How does a protein grip a helix whose exposed face offers small nonpolar side chains flanked by charges of both signs? The nonpolar patch gives little surface to bury, and covering a charge costs energy unless something replaces the water around it. That is the problem facing a nanobody directed at a NIPSNAP domain-containing protein from Actinomycetota. Every structure and outcome here is a computed estimate, plausible perhaps, but never measured.

The target sequence: MATVQLRRYELVPDELDAFVAWFPRIVPVREKYGFRVLFAYLDREQNQFVWAVAHDGDFEAALEVYNASPERAAVFADQPKRVAEMHLSYVEPLVG

The starting binder, which is the first parent sequence: EVQLVESGGGLVQAGGSLRLSCVASGITISNEIMAWYRQPPGNERDWVATIYRSATSYADSVKGRFTVSRDNAKNTLYLQMNSLEPEDTATYYCWDFLRRIWGQGTLVTVSS

Co-folded model of the target and the binder:
């Protein structure tokens, strides 16, 4: 059974395109550490980026390893703050 | 059917320049997240550069030397590579993020 985390980011004004140009760098690192990216949506009207990741095993243990990984550190190096608020929750898929 | 076709690779002396091209068909790339990756001989693919609209991002190893750009009228992605070093030797691939589609690659060999 997969654990799914929904991630909703309110972005710093005028940073949306730069965030999107950066985002593909993190996807393969997530996948390397056992996460699947289920979807990623850009809400230009609300200036939000909304995405979800899933993991079939111990999500929190995998997240700890991923957060401490050198690959993640490299992706975030020299990146300015682009996320103003982050809303994370574990969610239950109903459709799809 | 979506296809990405790279070209422009070849043999170049250290310090030289090359411009790689990636012609897209089956999609319009103007609003796509497009990237360049490279695979050195015997190694994994490494990210090089990404472009989305006018925003660009670069690997530290190529900042200041490589420029990613696109010509929307020609539906073509470019990578201008200057001040080439032997460590830049690799097969270069263009990549469409949304569709997870790679081109066939173009080989760049930088000799000292």
């Amino acid at each position: 059974m997969a654990t799914v985390q929904l991630r909703r980011y309110e972005l710093v004004p005028d940073e949306l395109d730069a965030f999107v140009a950066w985002f593909p760098r993190i996807v393969p690192v997530r996948e390397k550490y056992g996460f699947r990216v289920l979807f990623a949506y850009l809400d230009r009207e609300q200036n939000q980026f909304v995405w979800a990741v899933a993991h079939d095993g111990d999500f929190e243990a995998a997240l700890e390893v991923y957060n401490a990984s050198p690959e993640r550190a490299a992706v975030f190096a020299d990146q300015p703050k682009r996320v103003a608020e982050m809303h994370l929750s574990y969610v239950e898929p109903l459709v799809g | 059917e979506v296809q990405l076709v790279e070209s422009g690779g070849g043999l170049v002396q250290a310090g030289g320049s090359l411009r790689l091209s990636c012609v897209a068909s089956g999609i319009t790339i103007s609003n796509e997240i497009m990237a360049w990756y490279r695979q050195p001989p015997g190694n994994e693919r490494d990210w090089v550069a990404t472009i989305y609209r006018s925003a660009t991002s670069y690997a530290d190893s190529v900042k200041g030397r490589f420029t990613v750009s696109r010509d929307n009228a020609k539906n073509t992605l470019y990578l201008q590579m200057n001040s080439l070093e032997p460590e830049d030797t690799a097969t270069y691939y263009c990549w469409d993020f949304l569709r997870r589609i790679w081109g066939q690659g173009t080989l760049v060999t930088v000799s000292s």

In the starting model, binder Y52 in CDR2 lies against target D17, V20, A21 and L42 and forms a hydrogen bond with target R44. Binder I33 in CDR1 covers target V20 and P24, while binder F97 in CDR3 meets target F23, P24 and V27. Each variant is compared with the parent sequence and replaces it only if it does better.

Put plainly, do the binder edits R53H and F97L together help or harm binding? They are predicted to harm it. In the parent sequence, binder R53 in CDR2 touches target D17 and the like-charged R44, while binder F97 covers the patch around target P24. The variant cannot be placed confidently on the target, and neither edit can be blamed alone.

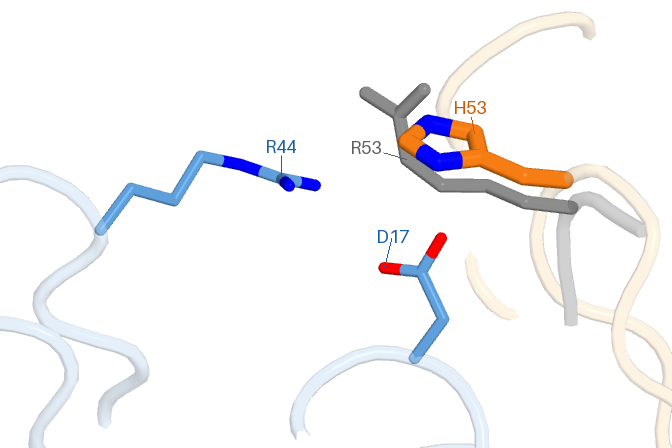
Binder edit R53H beside target D17 and R44, with the old side chain gray, the new one orange and target residues blue. Throughout, dashed lines are the polar contacts of just the one model drawn; the discussion ignores those that don't recur across predictions.

Does Y52N push the binder's affinity up or down? Down, by prediction. Tyrosine spans the target surface from the helix to L42 and R44, whereas no reliable binding arrangement emerges with asparagine. An amide can still form hydrogen bonds, but probably lacks the ring's reach and nonpolar area.

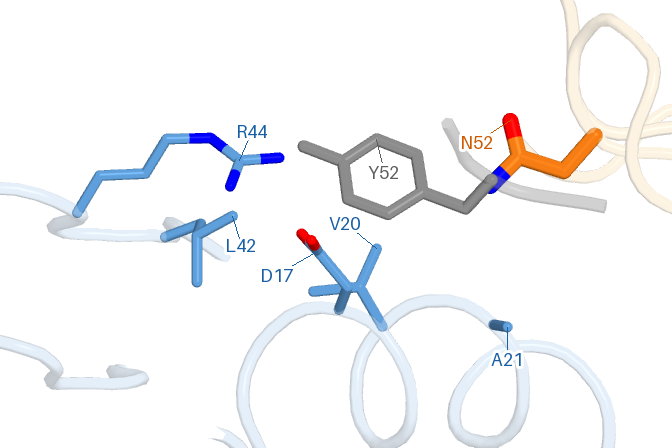
Binder edit Y52N among target D17, V20, A21, L42 and R44.

Would R53E with Y58M help or hurt the interaction? Neither, really, in the model. Binder E53 keeps the contact with target D17 and replaces the like-charge pairing at target R44 with a salt bridge. Binder position 58, also in CDR2, makes no lasting contact before or after. Proximity to the acidic D17 may offset the new bridge, though the paired edits leave this uncertain.

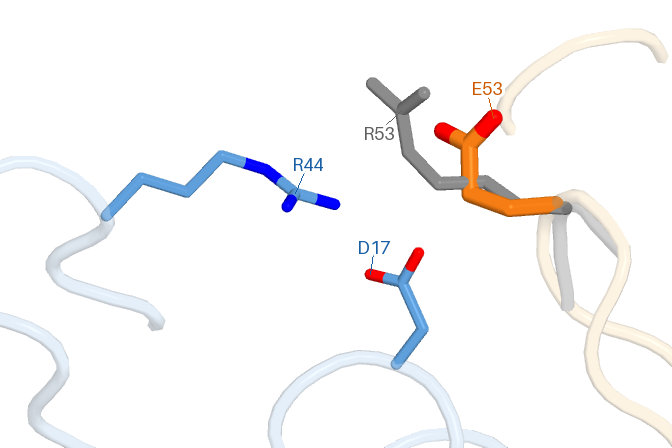
Binder edit R53E with target D17 and R44.

Does S57R reduce affinity for the target? Yes, predicted affinity falls sharply. Binder S57 in CDR2 only grazes target A21 and R25, yet arginine there leaves the complex poorly defined. A bulky cation beside target R25 plausibly brings both crowding and repulsion.

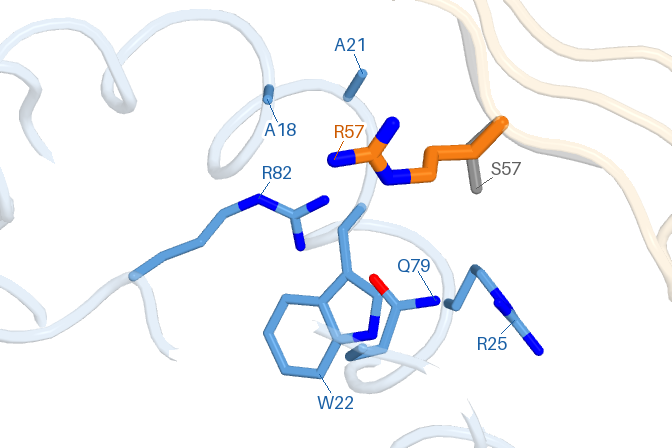
Binder edit S57R, overlaid on the parent's pose, with target A18, A21, W22, R25, Q79 and R82.

Is Y52K helpful or harmful to binding? Very harmful, the prediction says. The tyrosine's packing and hydrogen bond give way to an uncertain placement. Lysine has length but no flat face for target V20 and A21, and it would probably bring positive charge toward target R44.

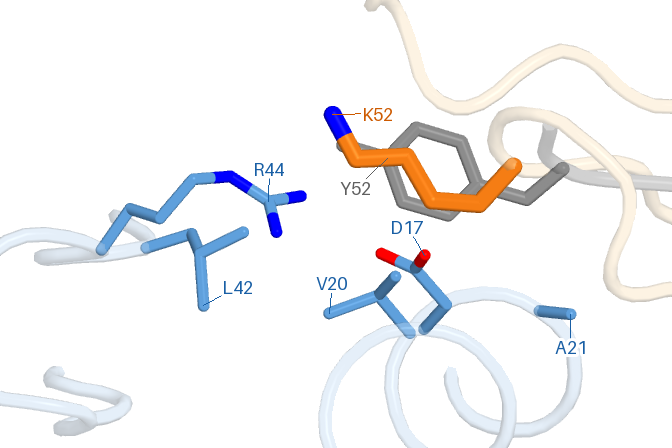
Binder edit Y52K with target D17, V20, A21, L42 and R44.

Which way does Y52V move affinity? Downward, as modelled. Valine is nonpolar, like the target V20 and L42 that the tyrosine touches, but no convincing complex results. The short, branched side chain likely cannot span that surface, and it has no hydroxyl to offer target R44.

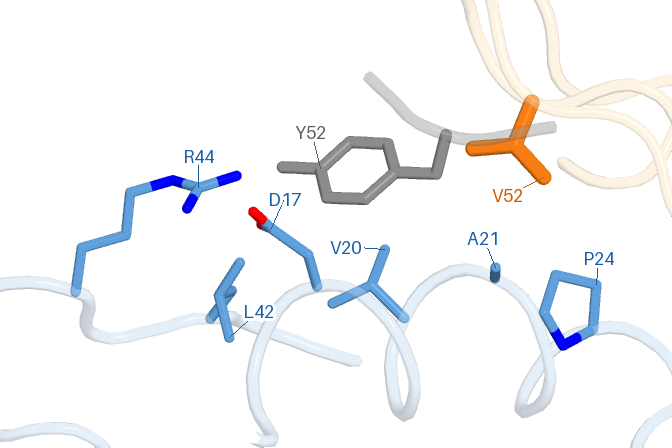
Binder edit Y52V near target D17, V20, A21, P24, L42 and R44.

Would S57A strengthen or weaken the interaction? Neither, as far as the prediction can tell. Alanine still brushes target A21 and gives up the serine's faint contact with target R25. The serine hydroxyl therefore seems to contribute little, and the parent sequence stands.

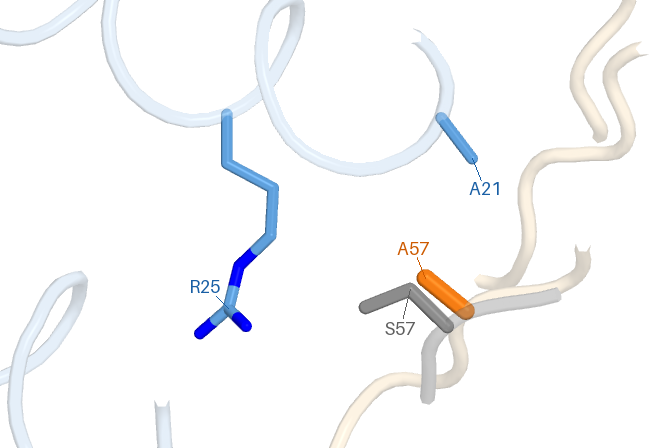
Binder edit S57A beside target A21 and R25.

Does F97P lower the binder's affinity? Yes, it is expected to. Phenylalanine rests on target F23, P24 and V27, while the proline variant finds no dependable position. Proline removes the aromatic ring and restricts the CDR3 backbone, and either change could account for the loss.

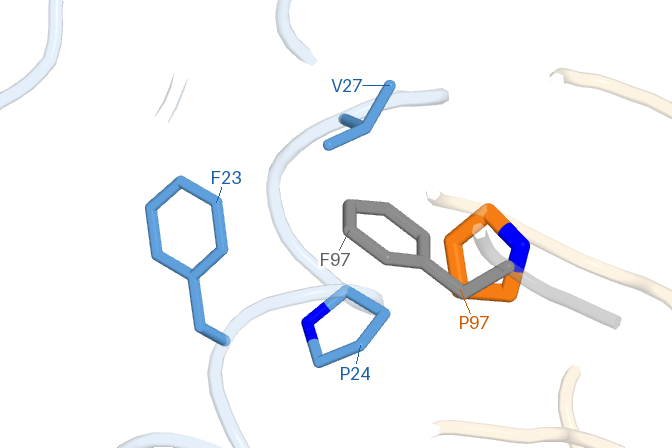
Binder edit F97P with target F23, P24 and V27.

Simply put, does F97H help or harm binding? It harms predicted binding. Histidine keeps a flat ring where phenylalanine meets target F23, P24 and V27, but the model no longer settles on a complex. A smaller, more polar ring presumably suits these nonpolar neighbours less well.

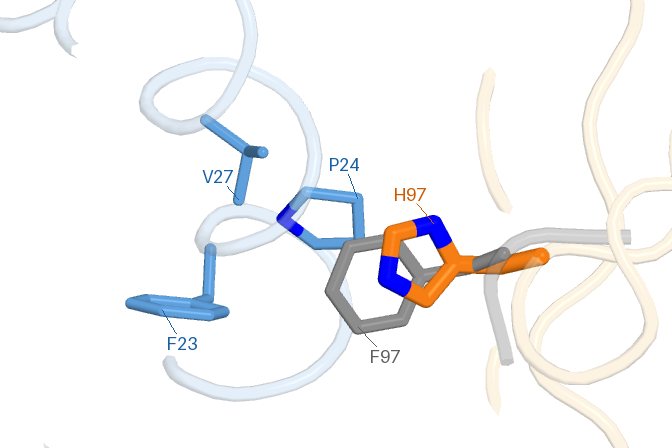
Binder edit F97H facing target F23, P24 and V27.

Do I33L and Y52W together send affinity up or down? Down, in the computation. Binder I33 and Y52 both touch target V20 in the parent sequence, and with both replaced the fit becomes uncertain. Tryptophan may be too broad, and it lacks the tyrosine hydroxyl, but this variant cannot separate the two edits.

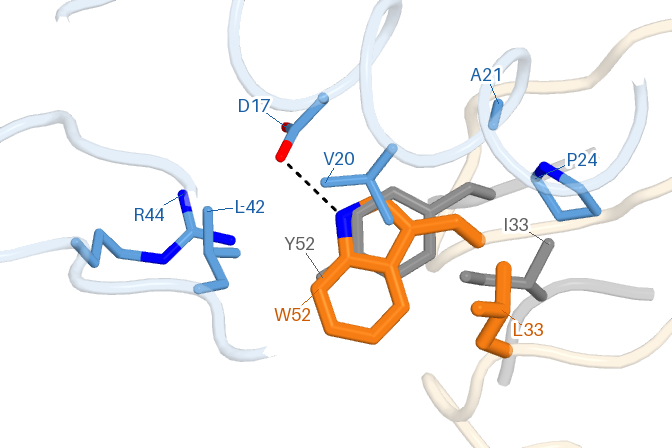
Binder edits Y52W and I33L with target D17, V20, A21, P24, L42 and R44.

Would Y52S help or hurt the interaction with the target? Hurt, according to the model, which gives no trustworthy arrangement. Serine retains a hydroxyl, but probably holds it too near the backbone to reach target R44, and has no ring to cover target V20 and A21.

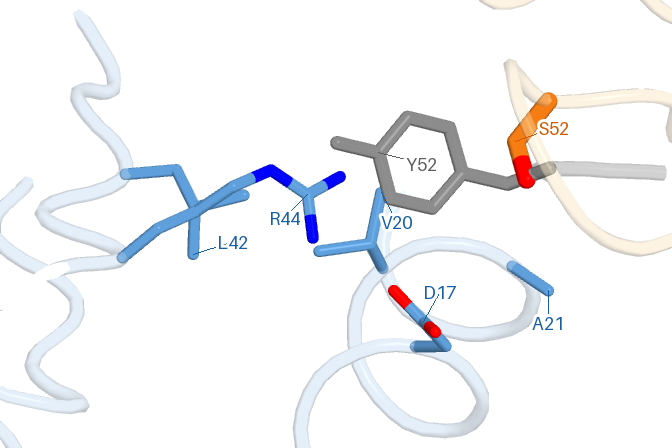
Binder edit Y52S among target D17, V20, A21, L42 and R44.

Do S57D and Y58F reduce affinity? No, predicted affinity rises. Where serine hardly meets the target, binder D57 forms a salt bridge with target R25. Binder F58, like the tyrosine before it, has no consistent contact. The bridge is the likelier explanation, although the edits arrive together, and both enter the parent sequence.

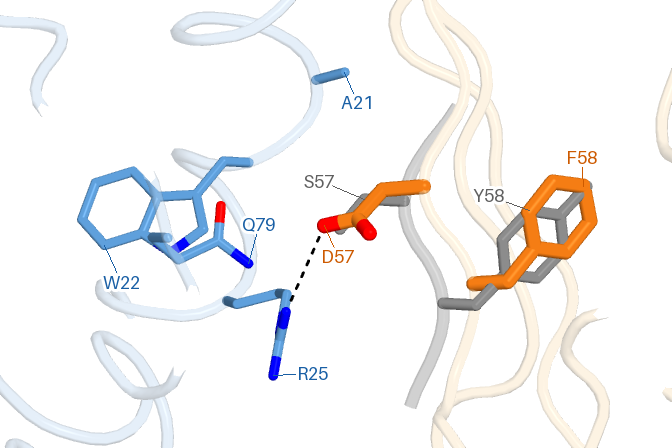
Binder edits S57D and Y58F with target A21, W22, R25 and Q79.

Is F97Y good or bad for binding? Good, by prediction, and it joins the parent sequence. Binder Y97 keeps the contact with target P24 but drops those with F23 and V27. Binder W95 also loses its contact with target P24, and binder R100 its salt bridge to target E31. These contact changes do not explain the gain.

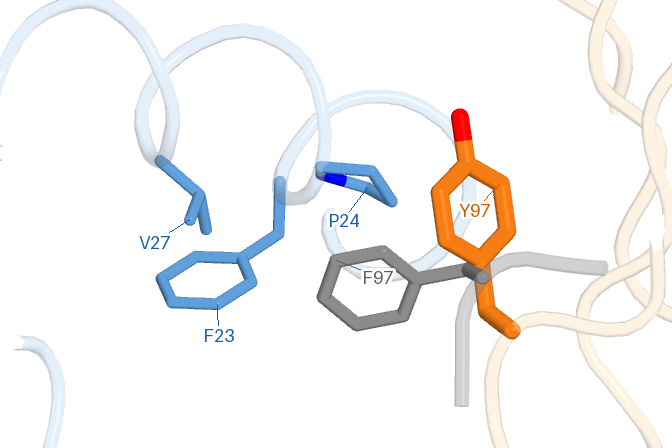
Binder edit F97Y beside target F23, P24 and V27.

Do Y52L and Y97F drive affinity higher or lower? Far lower, as computed. The parent's tyrosines reach target R44 and P24 respectively, and without them no clear binding mode remains. Y97F undoes a favorable edit, and leucine lacks the ring and hydroxyl of binder Y52, so both may contribute.

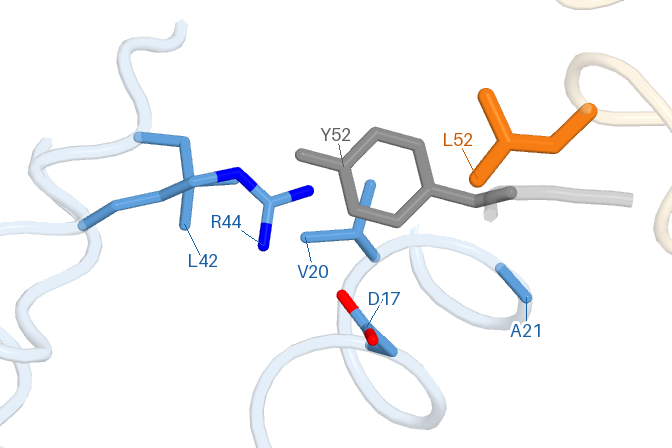
Binder edit Y52L with target D17, V20, A21, L42 and R44.

Would D57G aid or hurt the interaction? It is predicted to hurt badly. Glycine removes the carboxylate that pairs with target R25, and the binder's placement becomes doubtful. Binder F58 is still present, which points to the aspartate's importance, though glycine may also loosen the backbone.

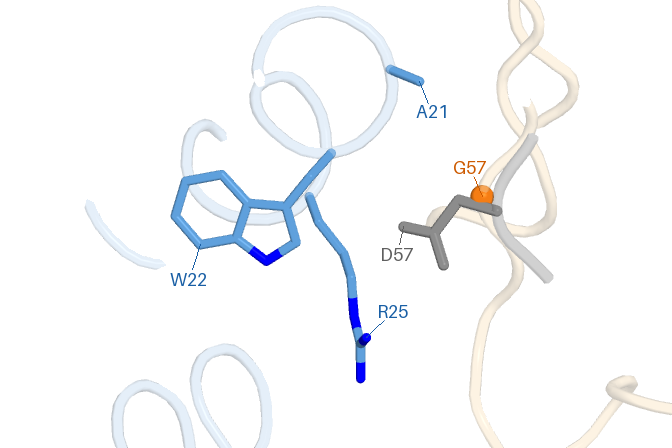
Binder edit D57G near target A21, W22 and R25.

Does I33L on its own weaken affinity? No, modelled affinity increases, and the parent sequence takes up the edit. Leucine touches target V20 and P24 just as isoleucine does, so its different branching may simply fit them better. This casts suspicion on Y52W in the earlier pairing, although the surrounding sequence has since changed.

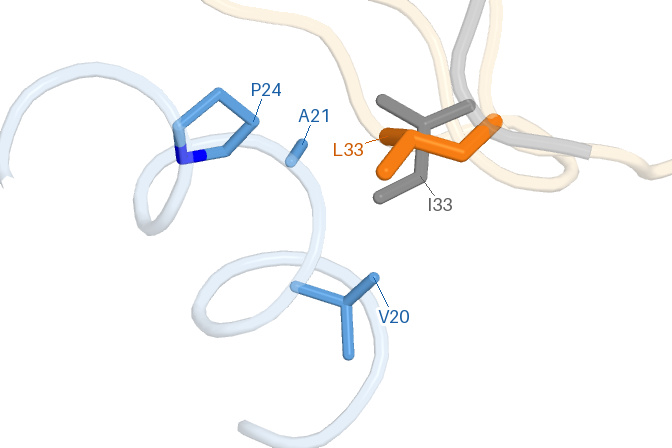
Binder edit I33L with target V20, A21 and P24.

In plain terms, does D57V help or harm binding? It greatly harms predicted binding. Valine cannot replace the salt bridge to target R25, and no well-defined complex appears. Since flexible glycine and branched valine both fare badly, the missing negative charge is the simplest shared explanation.

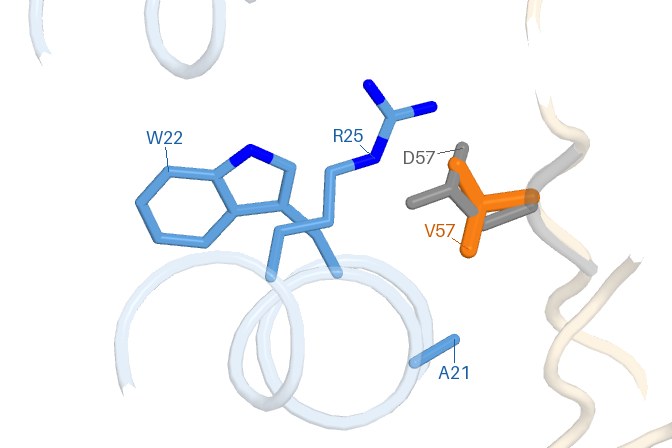
Binder edit D57V, overlaid on the parent's pose, with target A21, W22 and R25.

The best design overall carries I33L, S57D, Y58F and F97Y: EVQLVESGGGLVQAGGSLRLSCVASGITISNELMAWYRQPPGNERDWVATIYRSATDFADSVKGRFTVSRDNAKNTLYLQMNSLEPEDTATYYCWDYLRRIWGQGTLVTVSS

Its predicted binding is far better than that of the starting binder, and its interface is modelled with confidence.

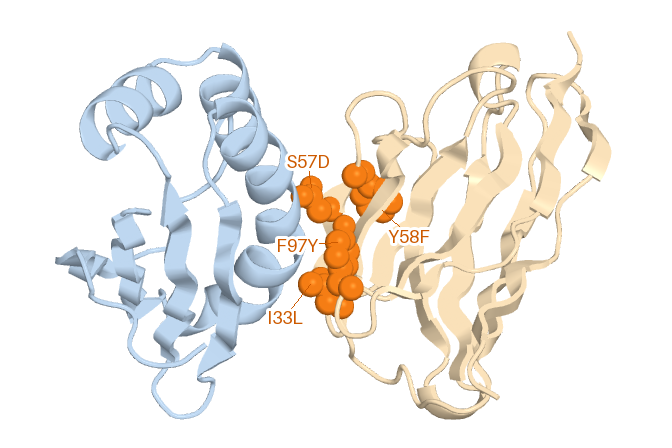
The whole final complex, with the target pale blue, the binder pale orange and side chains that differ from the start as orange spheres.

What, then, does this target want from a binder? The predictions favor tyrosine at binder position 52, packed against target D17, V20, A21 and L42 and hydrogen-bonded to R44. They favor aspartate at binder position 57 to pair with target R25, which in the final model also meets binder W47 and the backbone of binder F58. Around target P24, they prefer leucine to isoleucine at binder position 33 and tyrosine to phenylalanine at 97. Binder position 53 seems more tolerant, since reversing its charge alongside Y58M makes little difference.

The predictions argue against trading binder Y52 for a small, aliphatic or positive side chain, and give no support to tryptophan there. They also disfavor proline or histidine at binder position 97, and strongly disfavor putting arginine at 57 or giving up its aspartate.